Scientist: How does a small helical binder grip a site made mostly of loops, where arginines and a glutamate lie among exposed backbone and nonpolar side chains? The target is a bacterial DUF433 domain-containing protein.

Target sequence: MENSRITFDPARMRGQACIRNLRIPVATVVRCVASRMTMPEILAAYPELEEADIDAALQYAATLTEDRVIPLVQTPS

Starting 82-residue minibinder: SEEELYREFREELAKVFKKLIKELKKKLSDPKEILIEAMNKAMDILEKNPKFKKIFEEEPYDEIAEIEAEVYRAFEEELENQ

Predicted complex (target, then binder):
């Protein structure tokens, strides 16, 4: 699933996933939610963000965990 | 000395940001678009400045985003005091 609000620019934030054309990493948004910040609190803390940006960040993070849950156990010998 | 470097970074970022807002108001009419573009350009300029390069190479990602947000909030507070 492609997420148009998530960007990767090698020249910015060391290439990590960021929101649109901002210098705000997806990880920053995820940490805000993990700290139990509400949507209004996040938007007040980061005035550049939109409600859809927070949704996109969470969807992207969720996709990484769901689609990439692969057994990391070495092949049994 | 490290605290002084971050203080200088925040001050220079705020200064460049305000200058770029004035420039972009000549080209753009949407206030939110102006603010986003001004900050992006200001950060691009500071990232190229050798004095602040260490901040961009060594500082944790959350700290850079927080400094950016602090400058935004300080600017909005100034407008409210008009």
């Amino acid at each position: 699933m492609e997420n148009s609000r998530i960007t990767f620019d090698p020249a910015r934030m060391r290439g990590q996933a960021c929101i649109r054309n901002l210098r705000i990493p997806v990880a920053t948004v995820v940490r805000c939610v993990a700290s139990r910040m509400t949507m209004p609190e996040i938007l007040a803390a980061y005035p550049e963000l939109e409600e859809a940006d927070i949704d996109a960040a969470l969807q992207y993070a969720a996709t990484l965990t769901e689609d990439r849950v692969i057994p990391l156990v070495q092949t049994p010998s | 000395s490290e605290e002084e470097l971050y203080r200088e970074f925040r001050e220079e970022l705020a200064k460049v940001f305000k200058k770029l807002i004035k420039e972009l108001k000549k080209k753009l009419s949407d206030p939110k678009e102006i603010l986003i573009e001004a900050m992006n350009k200001a950060m691009d300029i500071l990232e190229k400045n050798p004095k602040f390069k260490k901040i961009f190479e060594e500082e944790p990602y959350d700290e850079i985003a927080e400094i950016e947000a602090e400058v935004y909030r300080a600017f909005e507070e100034e407008l409210e005091n008009q």

Colleague: It has to reconcile charge, hydrogen bonding and shape. All the structures and effects we discuss come from a prediction model, and real binding may differ.

Scientist: What does the first trial, E68Q/Y72F in binder helix 4, do?

Colleague: Predicted affinity increases, making this the working design. The starting binder has no reliable placement on the target. Now its Gln68 lies against target Arg23 and hydrogen bonds to that backbone, while Phe72 rests on target Pro47 and Glu48. Glutamine can donate a hydrogen bond where glutamate cannot, which may help, but the mutations share the credit.

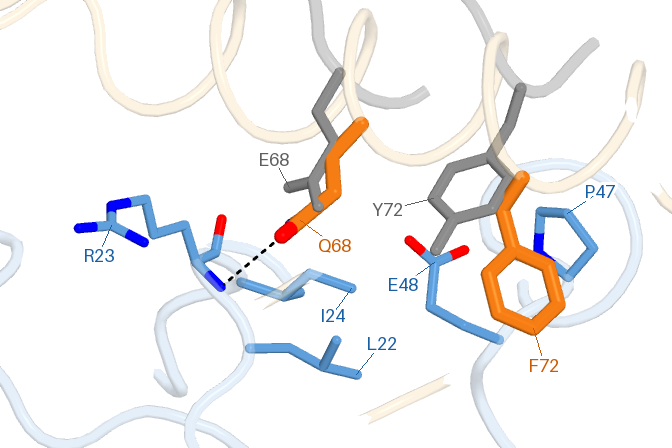
E68Q/Y72F, with old side chains gray, new ones orange, and target Leu22, Arg23, Ile24, Pro47 and Glu48 blue. In every panel, a dashed line is a polar contact in that particular model; a bond that most other predictions lack is treated as absent in the text.

Scientist: And Y61F/R73N, in the same helix?

Colleague: Predicted affinity hardly moves, so neither is kept. Phe61 still meets target Met13, Arg14 and Gln16 but lacks tyrosine's hydrogen bond to Arg14. Asn73 gives up the bond to target Ala44's backbone. New contacts elsewhere with target Arg12 and Met13 may compensate.

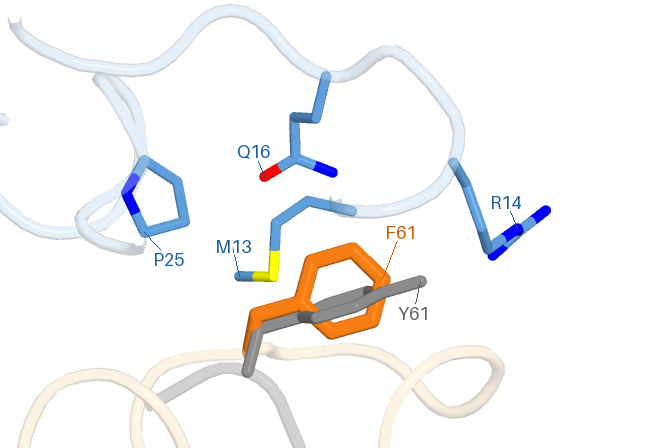
Y61F beside target Met13, Arg14, Gln16 and Pro25.

Scientist: What about E3R/E11K/Y61L/A69S?

Colleague: This variant is predicted to bind far more tightly, and all four carry forward. Leu61 loses tyrosine's hydrogen bond but keeps its packing partners and also reaches target Pro25. Ser69 stays against target Tyr46, and its hydroxyl adds a hydrogen bond to Glu48. Binder positions 3 and 11, in helix 1, make no lasting contact, so the helix 4 pair seems the likelier cause.

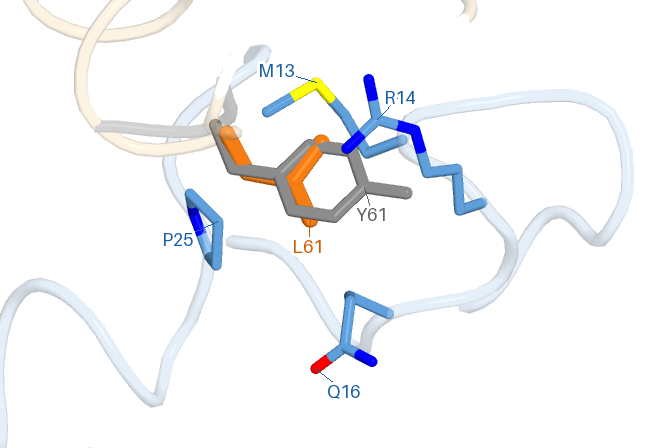
Y61L with target Met13, Arg14, Gln16 and Pro25.

Scientist: How does F56Y/P60L/Q68Y/F72Y fare?

Colleague: Predicted affinity decreases, and the set is dropped. Tyr68 spreads over more target surface but loses glutamine's hydrogen bonds to the Arg23 backbone and Glu48, plausibly a poor trade. Binder Tyr56 and Tyr72 preserve the earlier contacts, and Leu60, in a loop, newly touches target Arg31.

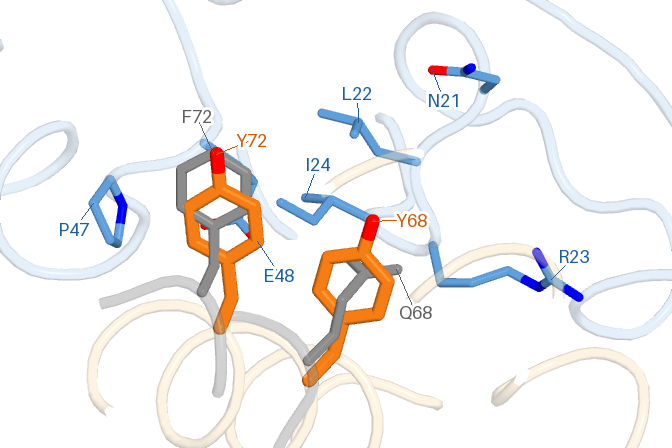
Q68Y/F72Y among target Asn21, Leu22, Arg23, Ile24, Pro47 and Glu48.

Scientist: What follows from K32R/I36L in helix 2?

Colleague: An increase in predicted affinity, so both stay. Lys32 has no regular partner, whereas Arg32 hydrogen bonds to the backbone of target Pro47 and Glu48. Arginine's broad donor group probably suits those carbonyls. Binder position 36 shifts its packing from target Leu22 to Glu48.

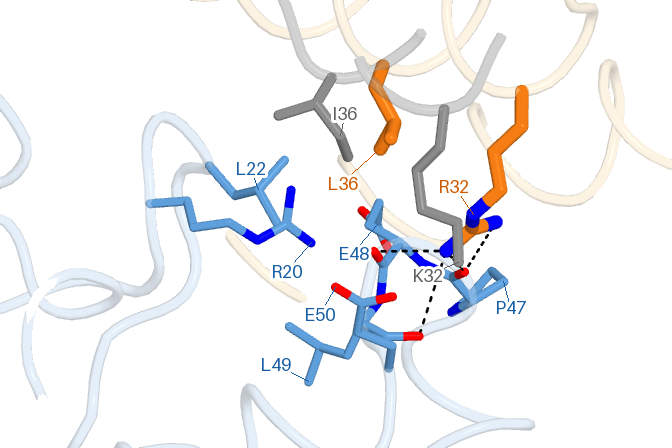
K32R/I36L near target Leu22, Pro47, Glu48 and Leu49.

Scientist: And M43E/L61I, in helices 2 and 4?

Colleague: The pair is predicted to bind much more weakly and is discarded. Glu43 keeps methionine's contact with target Arg23 and adds a salt bridge, while Ile61 covers much the same patch as leucine. However, binder Asn40, Glu47 and Ala65 lose contacts with target Asn21, Met13 and Ile24, respectively. Partly burying a charge, or placing a beta-branched residue in a helix, could be responsible.

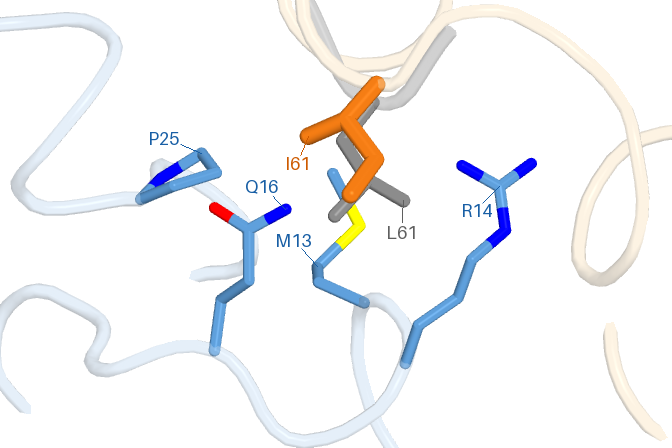
L61I beside target Met13, Arg14, Gln16 and Pro25.

Scientist: What happens with Y6F/M39K/R73K?

Colleague: Predicted affinity increases, and the working design takes all three. Unlike Met39, Lys39 engages the target, with a salt bridge to Glu48 and a hydrogen bond to the Leu22 backbone. That is a plausible source of the gain, though it isn't isolated. Lys73 retains arginine's contacts with target Ala44 and Pro47 but loses the bond to Ala45. Binder position 6 remains outside the interface.

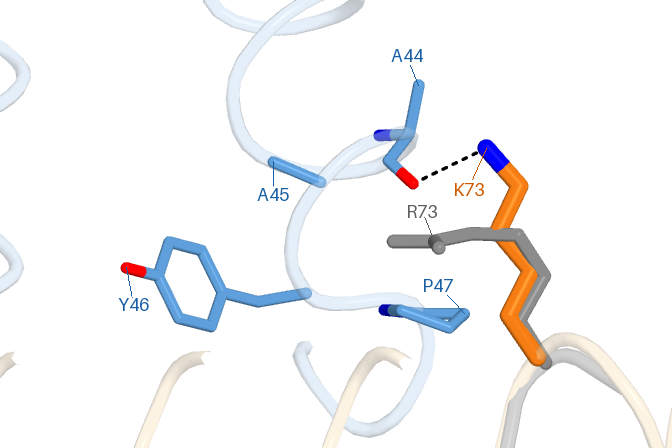
R73K with target Ala44, Ala45, Tyr46 and Pro47.

Scientist: How about Q68R/S69N?

Colleague: Predicted affinity decreases sharply, so both are rejected. Gln68 bonds to the backbone of target Leu22 and Arg23, and Ser69 to target Glu48. With the replacements, the binder cannot be placed reliably. Larger side chains may not fit this close polar network.

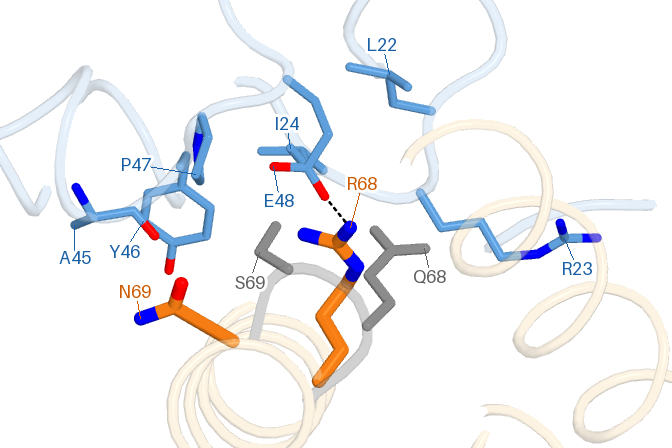
Q68R/S69N with target Leu22, Arg23, Tyr46 and Glu48.

Scientist: And A65F/E66L, a turn earlier in helix 4?

Colleague: It is predicted to bind far more weakly and is set aside. Ala65 only grazes target Arg23, Pro25 and Tyr46, and Glu66 grazes Tyr46. The variant has no dependable binding arrangement, so I can only infer that a phenyl ring may need more room than alanine leaves.

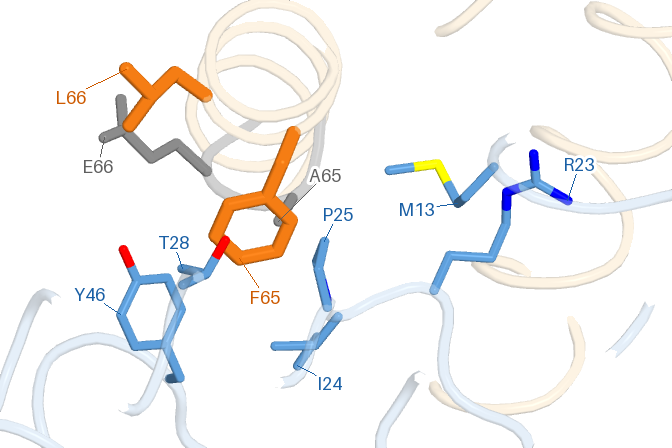
A65F/E66L near target Arg23, Ile24, Pro25 and Tyr46.

Scientist: What does A14E/E59A give?

Colleague: Tighter predicted binding, and both carry forward. Binder loop residue 59 bonds to target Arg14 through its own backbone before and after, while position 14 in helix 1 has no consistent target partner. The contacts don't explain the gain.

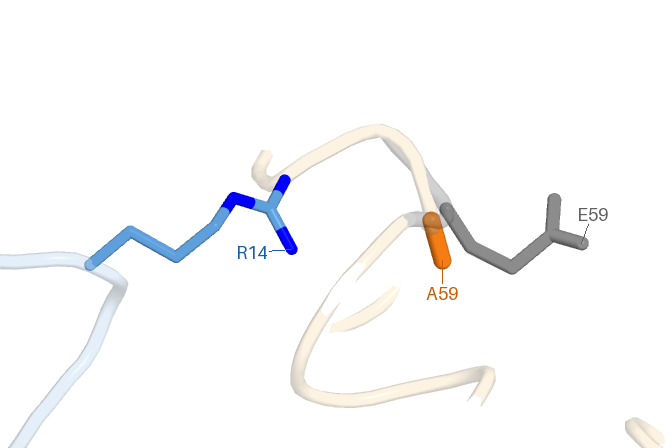
E59A beside target Arg14.

Scientist: And E2L/I55V?

Colleague: Predicted affinity is essentially unchanged, and the working design stands. Binder position 2 stays out of the interface, and either side chain at 55, in helix 3, merely brushes target Arg14.

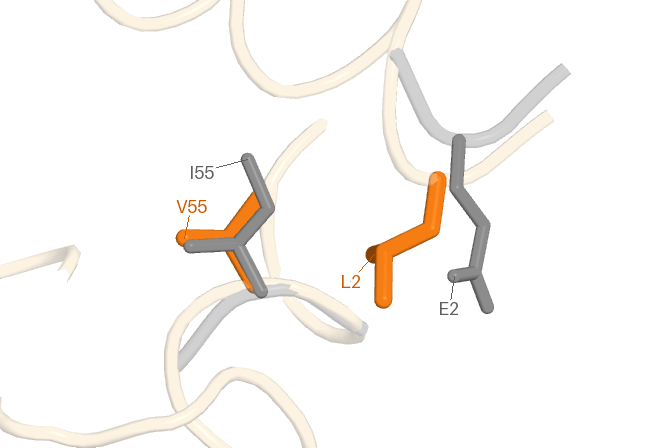
I55V and E2L, with no target residue near enough to draw.

Scientist: What about L13F/E66R?

Colleague: It is predicted to bind about as tightly, and neither is adopted. Binder position 13 in helix 1 has no persistent target contact. Position 66 only skims target Tyr46 with either charge, which may explain its tolerance.

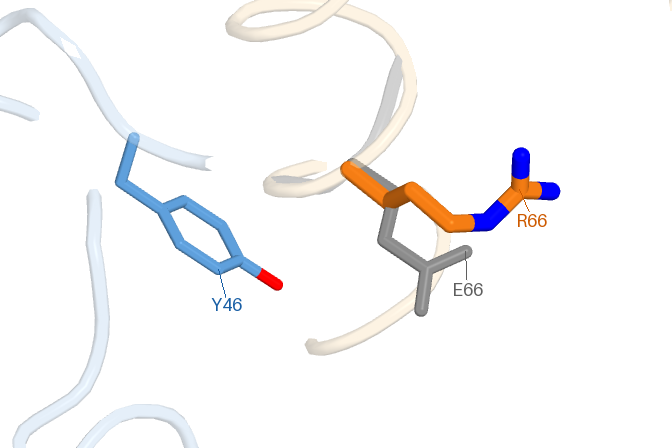
E66R beside target Tyr46.

Scientist: How does the A59Y/F72K trial turn out?

Colleague: A large decrease in predicted affinity rules it out. Tyr59 keeps the backbone bond to target Arg14, but Lys72 loses phenylalanine's packing against target Pro47. Binder Arg32 also loses its bonds to that loop, and Asn40 its bond to target Arg12. An aromatic face probably suits the proline ring better than a flexible, charged chain does.

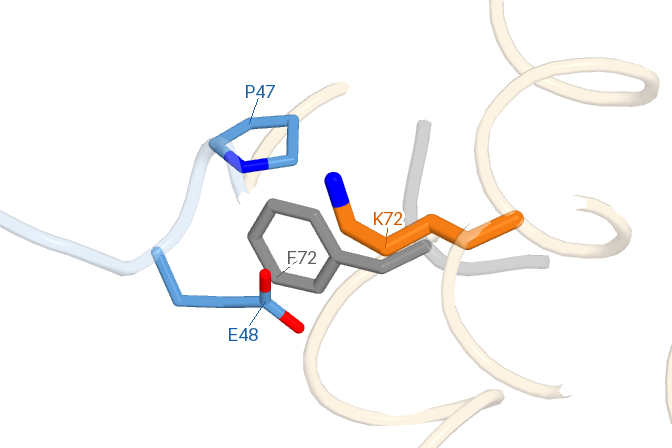
F72K with target Pro47 and Glu48.

Scientist: And L13F/L28T/K48N?

Colleague: Predicted affinity holds level, so the working design stays. These binder positions, in helix 1, a loop and helix 2, make no sustained target contact before or after.

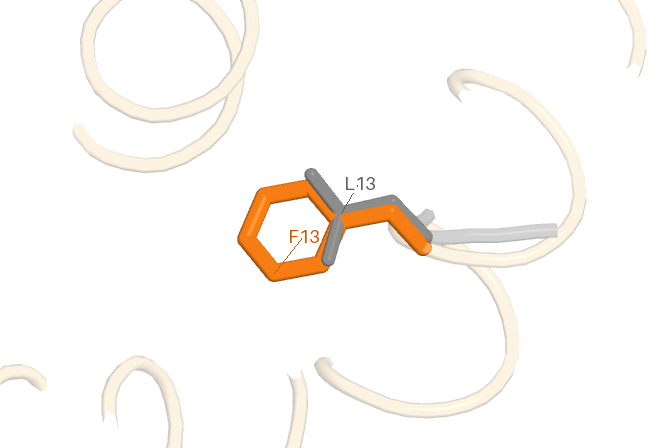
L13F, with no target residue within drawing distance.

Scientist: What comes of R32I/E47R in helix 2?

Colleague: Much weaker binding is predicted, and neither is kept. Ile32 cannot supply arginine's side-chain hydrogen bonds, and Arg47 puts a positive charge where binder Glu47 forms a salt bridge with target Arg23. Either could matter, but the variant's placement is too uncertain to assign new contacts.

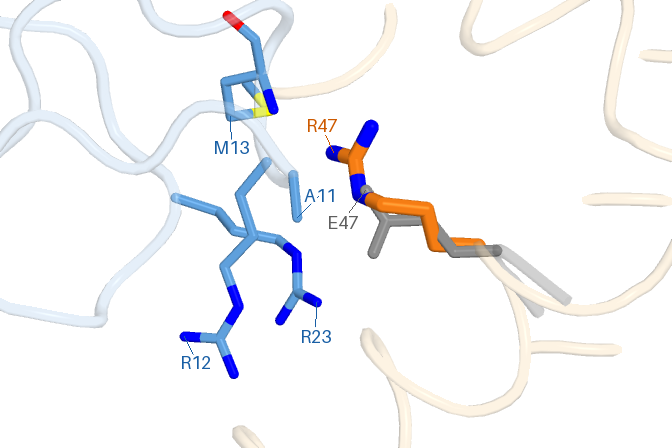
E47R laid onto the earlier design's pose, with target Ala11, Arg12, Met13 and Arg23.

Scientist: And E23K/L61S?

Colleague: Predicted affinity decreases, so the pair is dropped. Ser61 hydrogen bonds to target Gln16 but surrenders leucine's packing against Met13, Arg14, Gln16 and Pro25. Binder position 23 is off the interface either way, so the lost nonpolar cover is the likelier cause.

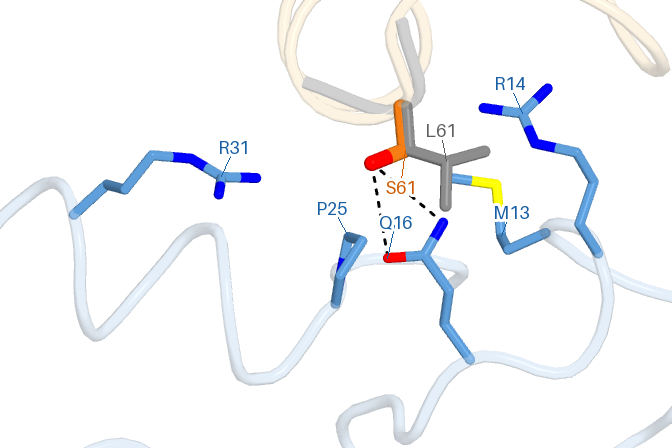
L61S among target Met13, Arg14, Gln16, Pro25 and Arg31.

Scientist: What does E47Y/E57Y do, in helices 2 and 3?

Colleague: Predicted affinity decreases steeply, and the variant is rejected. No trustworthy arrangement emerges. Tyr47 cannot replace the salt bridge to target Arg23. Binder Glu57 uses its backbone to bond to target Arg14, but its negative charge may also help near these arginines.

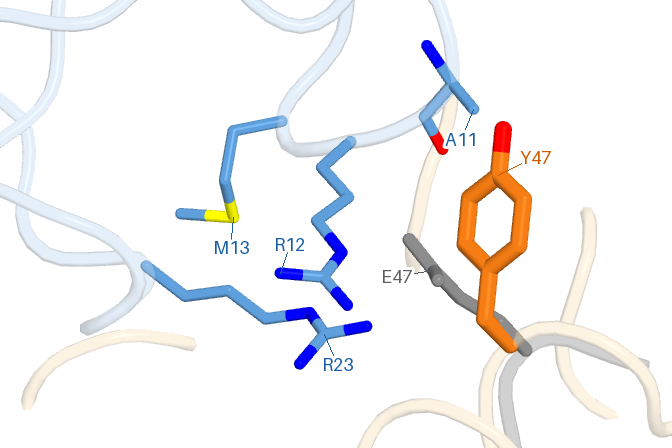
E47Y superimposed on the earlier design's pose, with target Ala11, Arg12, Met13 and Arg23.

Scientist: And K39M/A59F/S69A/F72Y?

Colleague: This set is predicted to bind more weakly and isn't retained. Met39 loses the salt bridge to target Glu48 and the bond to the Leu22 backbone, while Ala69 loses serine's bond to Glu48. Binder Phe59 and Tyr72 maintain the earlier contacts, which suggests that the polar losses matter.

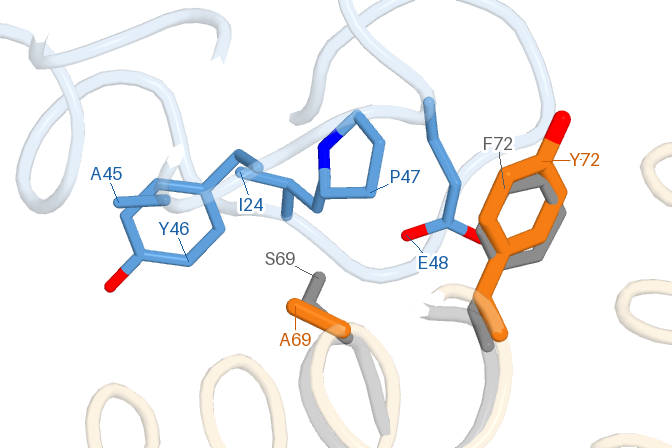
S69A/F72Y with target Ile24, Ala45, Tyr46, Pro47 and Glu48.

Scientist: Which design is best overall?

Colleague: The working design reached with A14E/E59A. It is predicted to bind far more tightly than the start, with a confidently modelled interface.

Final sequence: SERELFREFRKELEKVFKKLIKELKKKLSDPREILLEAKNKAMDILEKNPKFKKIFEEAPLDEIAEIQSEVFKAFEEELENQ

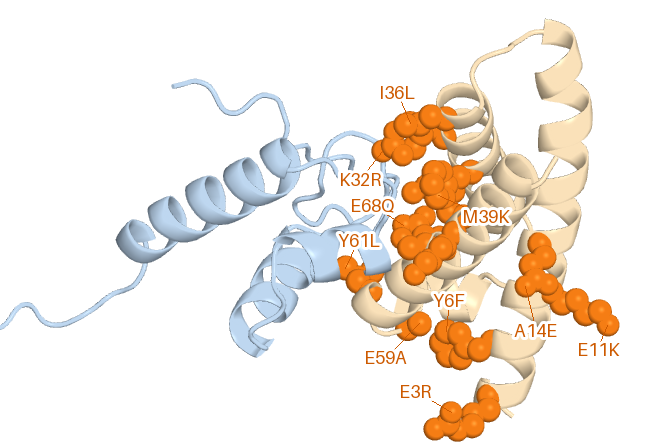
The whole final complex, with the target pale blue, the binder pale orange, and side chains that differ from the start as orange spheres.

Scientist: So what does this target want from a binder?

Colleague: The predictions favor an interface carried by helices 2 and 4, with charges matched locally. Binder Asp44, Glu47 and Asn40 offer acidic or polar groups to the target's Arg12 and Arg23 patch, Met43 lies against Arg23, and Asp62 pairs with target Arg31. Around target Glu48 and the exposed backbone nearby, they favor hydrogen bond donors: binder Arg32, Lys39, Gln68, Ser69 and Lys73.

For packing, they favor leucine at binder position 61, against target Met13 and Pro25, and phenylalanine at 72, against target Pro47. The binder's backbone at 56, 57 and 59 holds target Arg14.

Because the mutations come in groups, the cautions are inferences. The predictions argue against bulkier residues at binder positions 65, 68 and 69, a charge at 43 or 72, a small polar residue at 61, and removing the acid at 47 or the donors at 32 and 39.